The target is the L-amino acid ligase C-terminal domain-containing protein from an unclassified Mesorhizobium.

Target sequence: MRRSHSQTAVARFLVPDREGTLDWIGGDNRAAAVSGVAEVKLYLEPKTPIVRNGDTGDLIGYVIAASPTRARADAILQRAVGLIDWSITPFST

Starting binder: MGTIIVTLQSPDGLSKKNEIKALKFLAKLVLKLIKEDEGNIEVIKRTIFIDEDGNISMRIRYREKD

Predicted structure:
Amino acid sequence: MRRSHSQTAVARFLVPDREGTLDWIGGDNRAAAVSGVAEVKLYLEPKTPIVRNGDTGDLIGYVIAASPTRARADAILQRAVGLIDWSITPFST
Amino acid sequence: MGTIIVTLQSPDGLSKKNEIKALKFLAKLVLKLIKEDEGNIEVIKRTIFIDEDGNISMRIRYREKD
């Protein structure tokens, strides 16, 4: 018989590890190509200053993965996030 | 009849108030994606909860229209 279907979507914000100038960000195209990734969005471009205030306005972006099971959605998200990397130069030396 | 669970893996330092706002934003995006794939839907119930790993989550029960 036809069963109810269910999905799990997991999302993670890309949080900068420090304040400073975003030198580069990459890997988002590879992350978006991972099977089960629903969306990769970057809010910031290179040369953008990052000031952390603990609010959503200081986030680099997000990744959303979806799968019928939570365990698989988590694995997809982990793999996709692991493909994204960036470099931040602190404001002062 | 469908069920979608949306889970936010919070970054460090995000306040509880902002986690709920972020979860609602993500749920809205997920519902938009479902509508694009499955057509119009009617949300029957939303329930916010903390999952077994401590992540804030929303369970959405919906049905397809047409």
């Amino acid at each position: 018989m036809r069963r109810s279907h269910s999905q799990t979507a997991v999302a993670r914000f890309l949080v900068p590890d420090r304040e400073g100038t975003l030198d580069w960000i990459g890997g988002d195209n590879r992350a978006a190509a991972v099977s089960g990734v629903a969306e990769v969005k970057l809010y910031l471009e290179p040369k953008t200053p990052i000031v952390r205030n603990g609010d959503t306005g200081d986030l680099i972006g997000y990744v959303i993965a979806a799968s019928p099971t939570r365990a698989r959605a988590d694995a997809i998200l982990q793999r996709a996030v692991g493909l994204i990397d960036w470099s931040i130069t602190p404001f002062s030396t | 009849m469908g069920t979608i669970i949306v889970t936010l893996q919070s970054p460090d330092g995000l306040s509880k108030k902002n986690e709920i706002k972020a979860l609602k934003f993500l749920a809205k995006l997920v519902l938009k994606l479902i509508k694009e794939d499955e057509g119009n839907i009617e949300v029957i119930k939303r329930t916010i909860f903390i999952d077994e790993d401590g992540n804030i989550s929303m369970r959405i029960r919906y049905r397809e229209k047409d």

All structures here are predictions, and each change in binding reflects how a model rates the variant's interface, not a measurement.

## Mutant 1

Q: With the starting binder as our reference, the design to beat, what do I4L and T7D in its first strand do?

A: Computed binding goes down sharply, and the model cannot place the binder reliably. In the reference, I4 rests on target Q7, while T7 pairs its backbone with target A9 and A11 and lies against target V10 and R70. A charge beside that valine may be costly, though I4L could also be responsible.

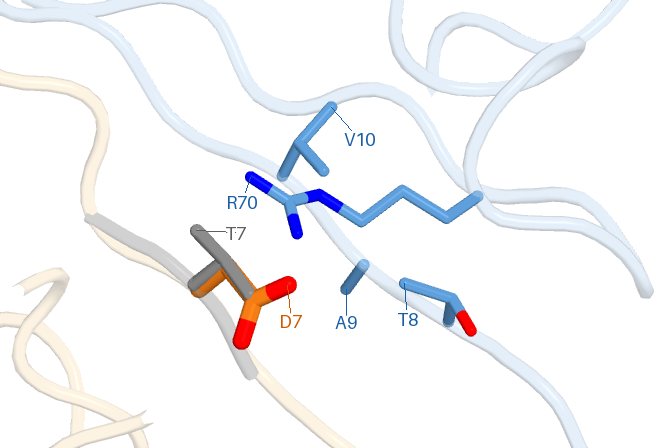
Binder T7D with target T8, A9, V10 and R70, showing the old side chain in gray, the new in orange and the target in blue. Only one of the repeated predictions is pictured each time, with dashes for its possible hydrogen bonds; the description keeps to bonds found in a majority of the models.

## Mutant 2

Q: What about M1R at the binder's tip and Q9L in the loop after its first strand?

A: Computed binding holds level, so the reference stays. Residue 1 only grazes target S4 and H5 either way. Leucine 9 gives up glutamine's hydrogen bond to target D74 but adds contact with target V10, perhaps an even trade.

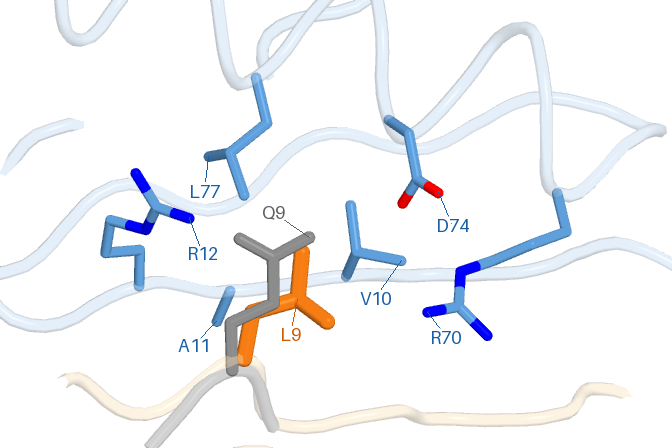
Binder Q9L with target V10, A11, D74 and L77.

## Mutant 3

Q: Suppose the binder takes L14F in that loop and L26P in its helix?

A: This mutant is inferior by the predicted score. Phenylalanine 14 reaches target G54, D55 and L59, where leucine had no lasting contact. Proline 26, however, keeps target A11 and I64 while losing target F13. Proline also disrupts helical hydrogen bonding, making it the likelier culprit.

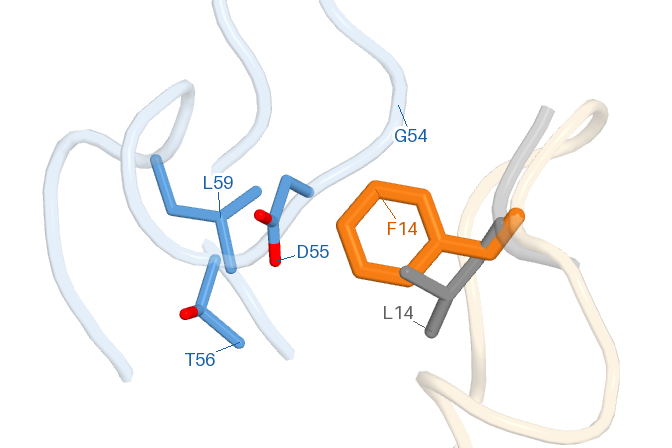
Binder L14F with target G54, D55, T56 and L59.

## Mutant 4

Q: How does the binder fare with L14R in the loop and N55Q in its third strand?

A: Computed binding is essentially unchanged, and neither mutation is kept. Arginine 14, like leucine, finds no stable partner. The longer glutamine 55 turns a glancing contact with target R70 into a hydrogen bond, with no evident benefit.

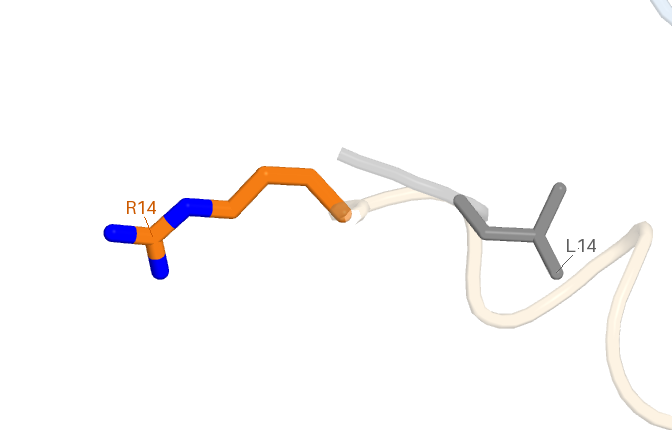
Binder L14R, with the old binder laid onto the new pose and no target residue near enough to draw.

## Mutant 5

Q: What follows from D12W in the binder's loop and Y62A in its third strand?

A: Computed binding goes down. Tryptophan 12 gains a patch the aspartate never held, including target V15, P16 and R52. But alanine 62 loses tyrosine's light touch on target H5, the backbone bond from binder T3 to that histidine disappears, and binder I4 leaves target Q7. The new patch may not repay a loosened strand.

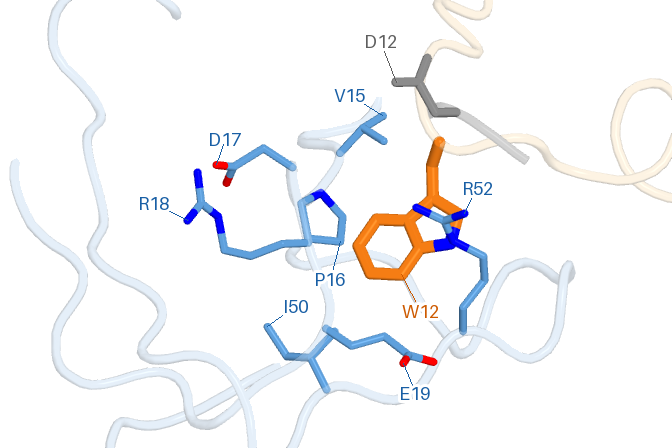
Binder D12W near target V15, P16, R18, E19 and R52, with the old binder laid onto the new pose.

## Mutant 6

Q: And T7I in the binder's first strand, together with L29T in its helix?

A: Computed binding goes up, and this mutant becomes the reference. Isoleucine 7 preserves the backbone pairing and the contacts with target V10 and R70, and adds target T8. Branched like threonine but nonpolar, it should suit both the strand and the neighbouring valine. Threonine 29 keeps target I64 and loses target Y62, so T7I is the easier explanation, though it is not tested alone.

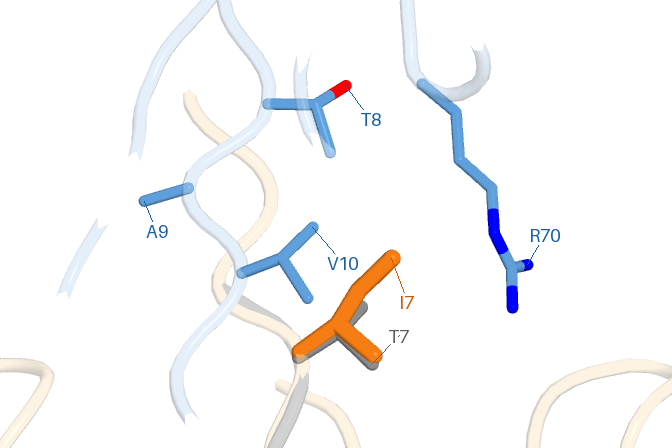
Binder T7I with target T8, A9, V10 and R70.

## Mutant 7

Q: What happens with N18Y in the binder's helix and Y62E in its third strand?

A: The predicted score marks this mutant as far inferior, and no trustworthy pose emerges. In the reference, binder N18 brushes target D55 and binder Y62 hydrogen-bonds to target H5. Both replacements of binder Y62 accompany a decline, so its ring may matter, but bulk at 18 could also interfere.

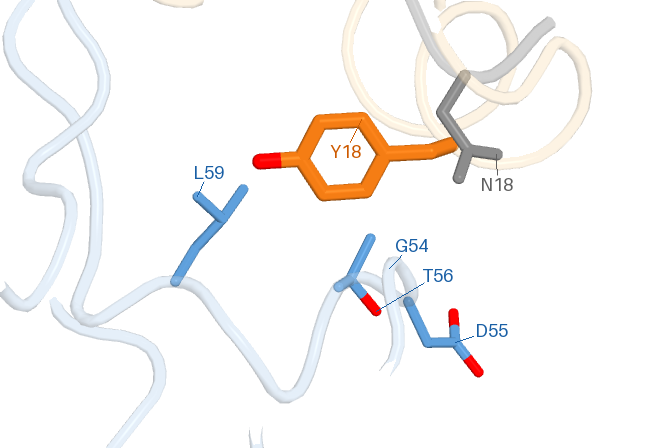
Binder N18Y with target G54, D55, T56 and L59.

## Mutant 8

Q: How do two aromatics in the binder's loop, Q9Y and P11W, perform?

A: Computed binding drops. Tyrosine 9 retains glutamine's contacts and adds target L77 and a hydrogen bond to target R70. Tryptophan 11 keeps proline's target F13 and V15 and adds target L59. These gains do not explain the decline; possibly the loop needs proline's rigidity.

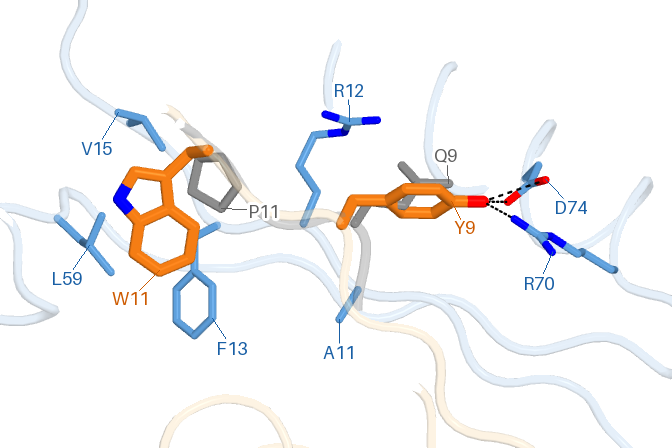
Binder Q9Y and P11W with target F13, V15, L59, R70 and D74.

## Mutant 9

Q: What do G2Y and I4V do early in the binder's first strand?

A: The pair is superior by the predicted score, and both enter the reference. Tyrosine 2 lies against target H5, which glycine scarcely reached, while valine 4 maintains isoleucine's contact with target Q7. Binder E38 and Y62 lose their hydrogen bonds to target H5. Ring packing may compensate, and tyrosine favors strands more than glycine does, but the credit cannot be divided.

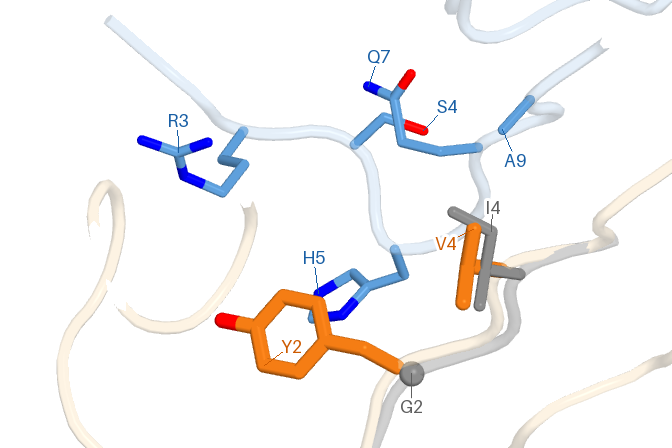
Binder G2Y and I4V with target S4, H5 and Q7.

## Mutant 10

Q: Staying in that binder strand, what about T3V and I5L?

A: Down goes computed binding. Backbone bonds persist from residue 3 to target H5 and Q7, and from residue 5 to target Q7 and A9. Leucine even adds target T8, although binder Q9 leaves target V10. The contacts offer little explanation; leucine's weaker preference for strands might contribute.

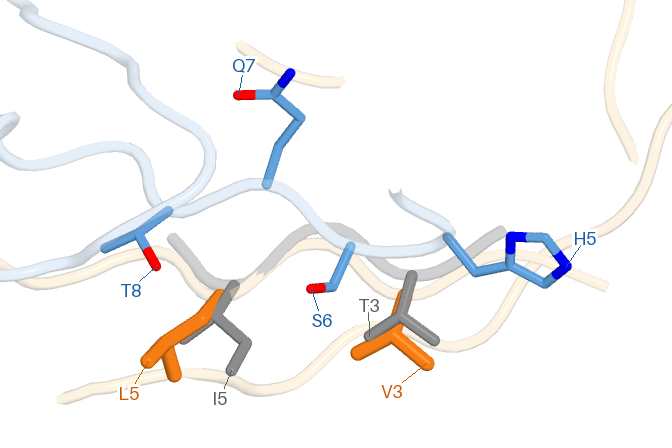
Binder T3V and I5L with target H5, S6, Q7 and T8.

## Mutant 11

Q: How does the binder respond to the conservative helix mutations F25Y and E38D?

A: The result is inferior by the predicted score. Either ring at 25 rests on target Y62, and neither acid at 38 holds the target consistently. With contacts unchanged, one guess is that aspartate suits the helix less well than glutamate.

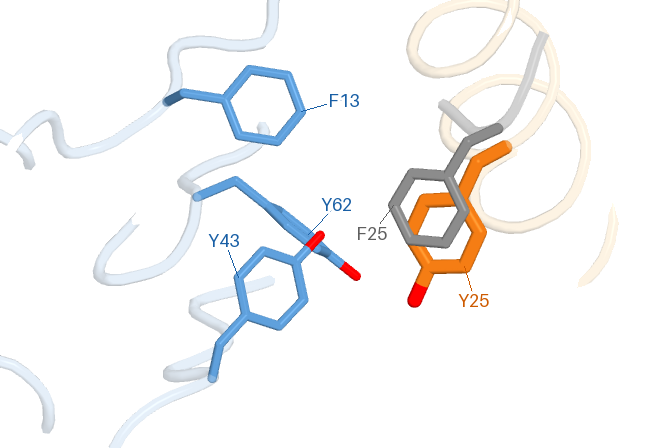
Binder F25Y with target F13, Y43 and Y62.

## Mutant 12

Q: What comes of Y2M in the binder's first strand and E38A in its helix?

A: Computed binding falls. Methionine 2 merely skims target S4 and H5, whereas tyrosine sat against the histidine. That fits a useful role for the ring. Residue 38 has no persistent contact before or after, although an effect of losing glutamate cannot be excluded.

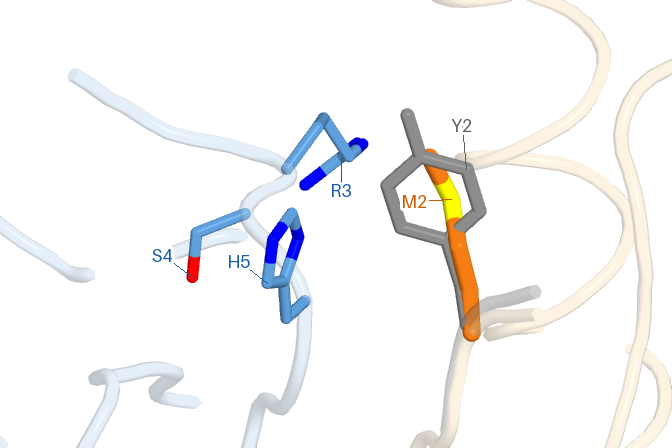
Binder Y2M with target R3, S4 and H5.

## Mutant 13

Q: What if the binder's helix mutation F25Y is paired with I7V in the first strand?

A: Computed binding stays about where it was, and so does the reference. Valine 7 loses target T8 but keeps the backbone bonds and target V10 and R70, suggesting that a smaller branched hydrophobe suffices. Tyrosine 25 still meets target Y62. Its apparent tolerance here points toward E38D as the cost in mutant 11.

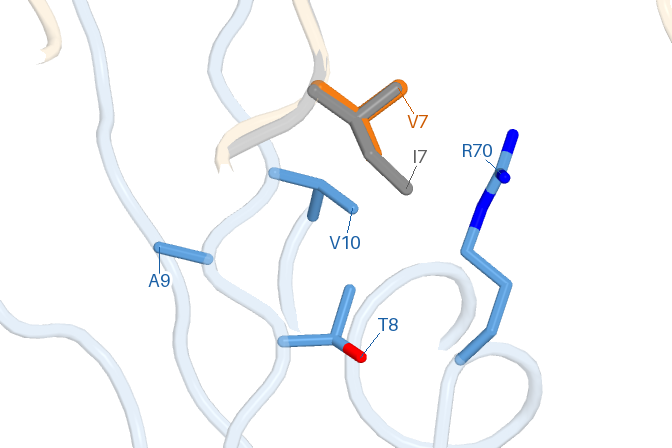
Binder I7V with target T8, A9, V10 and R70.

## Mutant 14

Q: Now take M1I at the binder's tip and D53P in the loop after its second strand. What changes?

A: Computed binding goes down steeply. Residue 1 remains at the fringe of target H5. Proline 53 removes aspartate's salt bridge to target R70, and although binder E52 forms one instead, binder Q9 also loses a hydrogen bond to target R12. The loop may need aspartate's precisely placed charge, or may be distorted by proline.

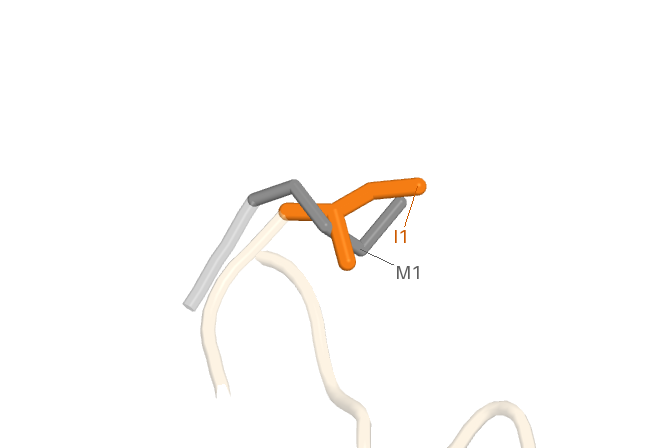
Binder M1I, with no target residue close enough to draw.

## Mutant 15

Q: What is the effect of L14M in the binder's loop and L26I in its helix?

A: Computed binding rises, and we carry both forward as the reference. Methionine 14 settles on target F13, where leucine had touched target T56. Isoleucine 26 exchanges target F13 for Y62 while keeping target A11 and I64. Binder Y2, L8 and Q9 also gain target S4, A11 and R12, respectively. The two hydrophobes may cover this nonpolar face better together.

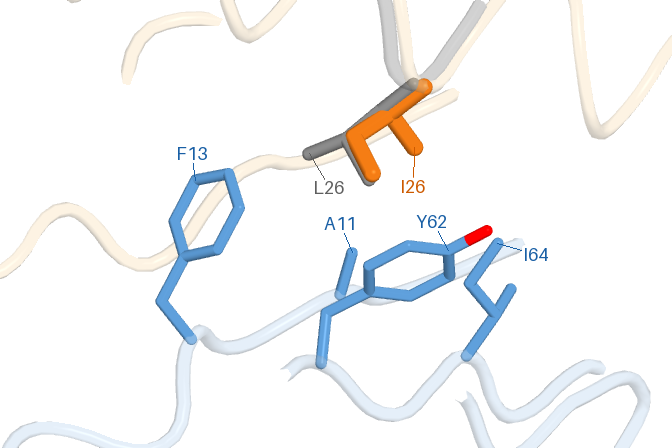
Binder L26I with target A11, F13, Y62 and I64.

## Mutant 16

Q: Back in the binder's loop, how do Q9S and P11Y compare?

A: By the predicted score, they are inferior to the reference. Serine 9 keeps the hydrogen bonds to target A11 and R12 but loses glutamine's packing against target V10 and R12. Tyrosine 11 meets target R12 in place of proline's partners, target F13 and V15. Lost nonpolar contact or a looser loop could be responsible.

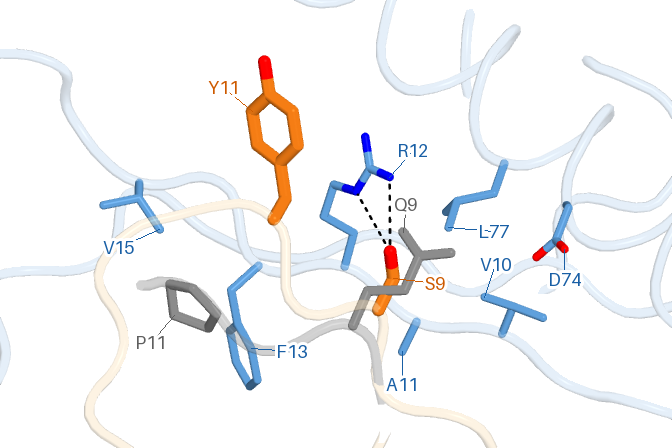
Binder Q9S and P11Y with target V10, A11, R12, F13 and V15.

## Mutant 17

Q: What does the binder's loop mutation Q9Y do alongside D37K in the helix?

A: Computed binding hardly moves, so neither is adopted. Tyrosine 9 trades the hydrogen bond to target R12 for bonds to target R70 and D74, and also reaches target L77. Lysine 37 loses aspartate's faint contact with target M1. Tyrosine seems acceptable at 9, casting suspicion on P11W in mutant 8, though the reference has since changed.

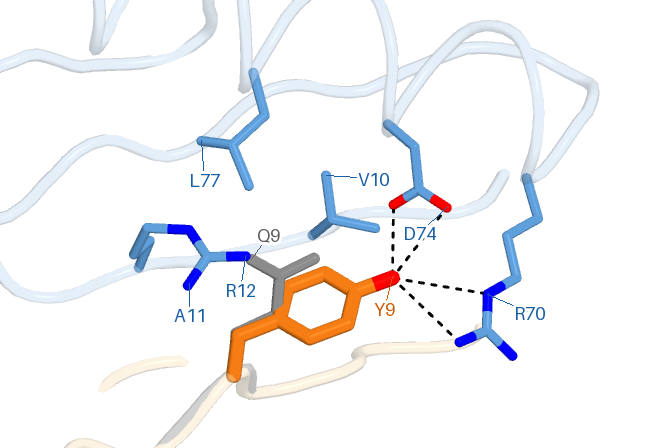
Binder Q9Y with target V10, R12, R70, D74 and L77.

## Mutant 18

Q: What happens when the binder takes two charges, I7E in the first strand and I26K in the helix?

A: Computed binding declines. Glutamate 7 forms a salt bridge with target R70 but loses target T8. Lysine 26 keeps target A11 and Y62 but loses target I64, and binder L8, F25 and V30 each shed a contact. The cost of putting charges against nonpolar surface probably outweighs the new bridge.

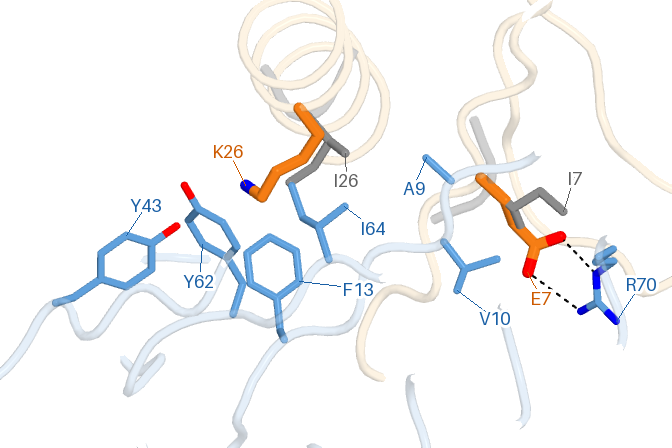
Binder I7E and I26K with target V10, F13, Y62, I64 and R70.

## What this target wants

The best design is mutant 15, carrying G2Y, I4V, T7I, L14M, L26I and L29T. Its interface is confidently modelled, and its computed binding is far above that of the start.

Final binder: MYTVIVILQSPDGMSKKNEIKALKFIAKTVLKLIKEDEGNIEVIKRTIFIDEDGNISMRIRYREKD

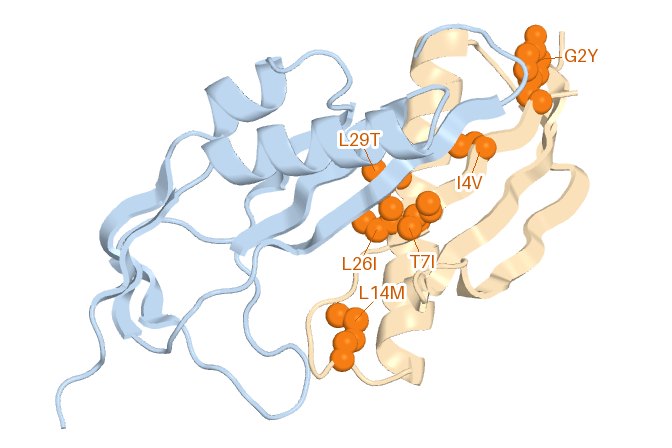
The final complex, with the target pale blue, the binder pale orange and the side chains that differ from the start as orange spheres.

The predictions favor a binder strand whose backbone, at T3, I5, I7 and Q9, pairs with target H5 through A11. Along it, they favor an aromatic at 2 against target H5 and branched hydrophobes at 4 and 7, against target Q7 and V10. Position 9 accepts glutamine, leucine or tyrosine.

They also favor nonpolar cover for target A11, F13, V15, Y62 and I64, supplied by binder L8, P11, M14, A22, F25, I26 and V30, with T29 alongside. At the edge, binder D51 and D53 offer negative charge to target R70, and binder E64 to target R3.

Since mutations come in pairs, the cautions are inferences. The predictions argue against acids at binder position 7, proline or lysine at 26, proline at 53, and replacing binder P11 or Y62, and perhaps E38. Extra contacts alone often fail to raise computed binding.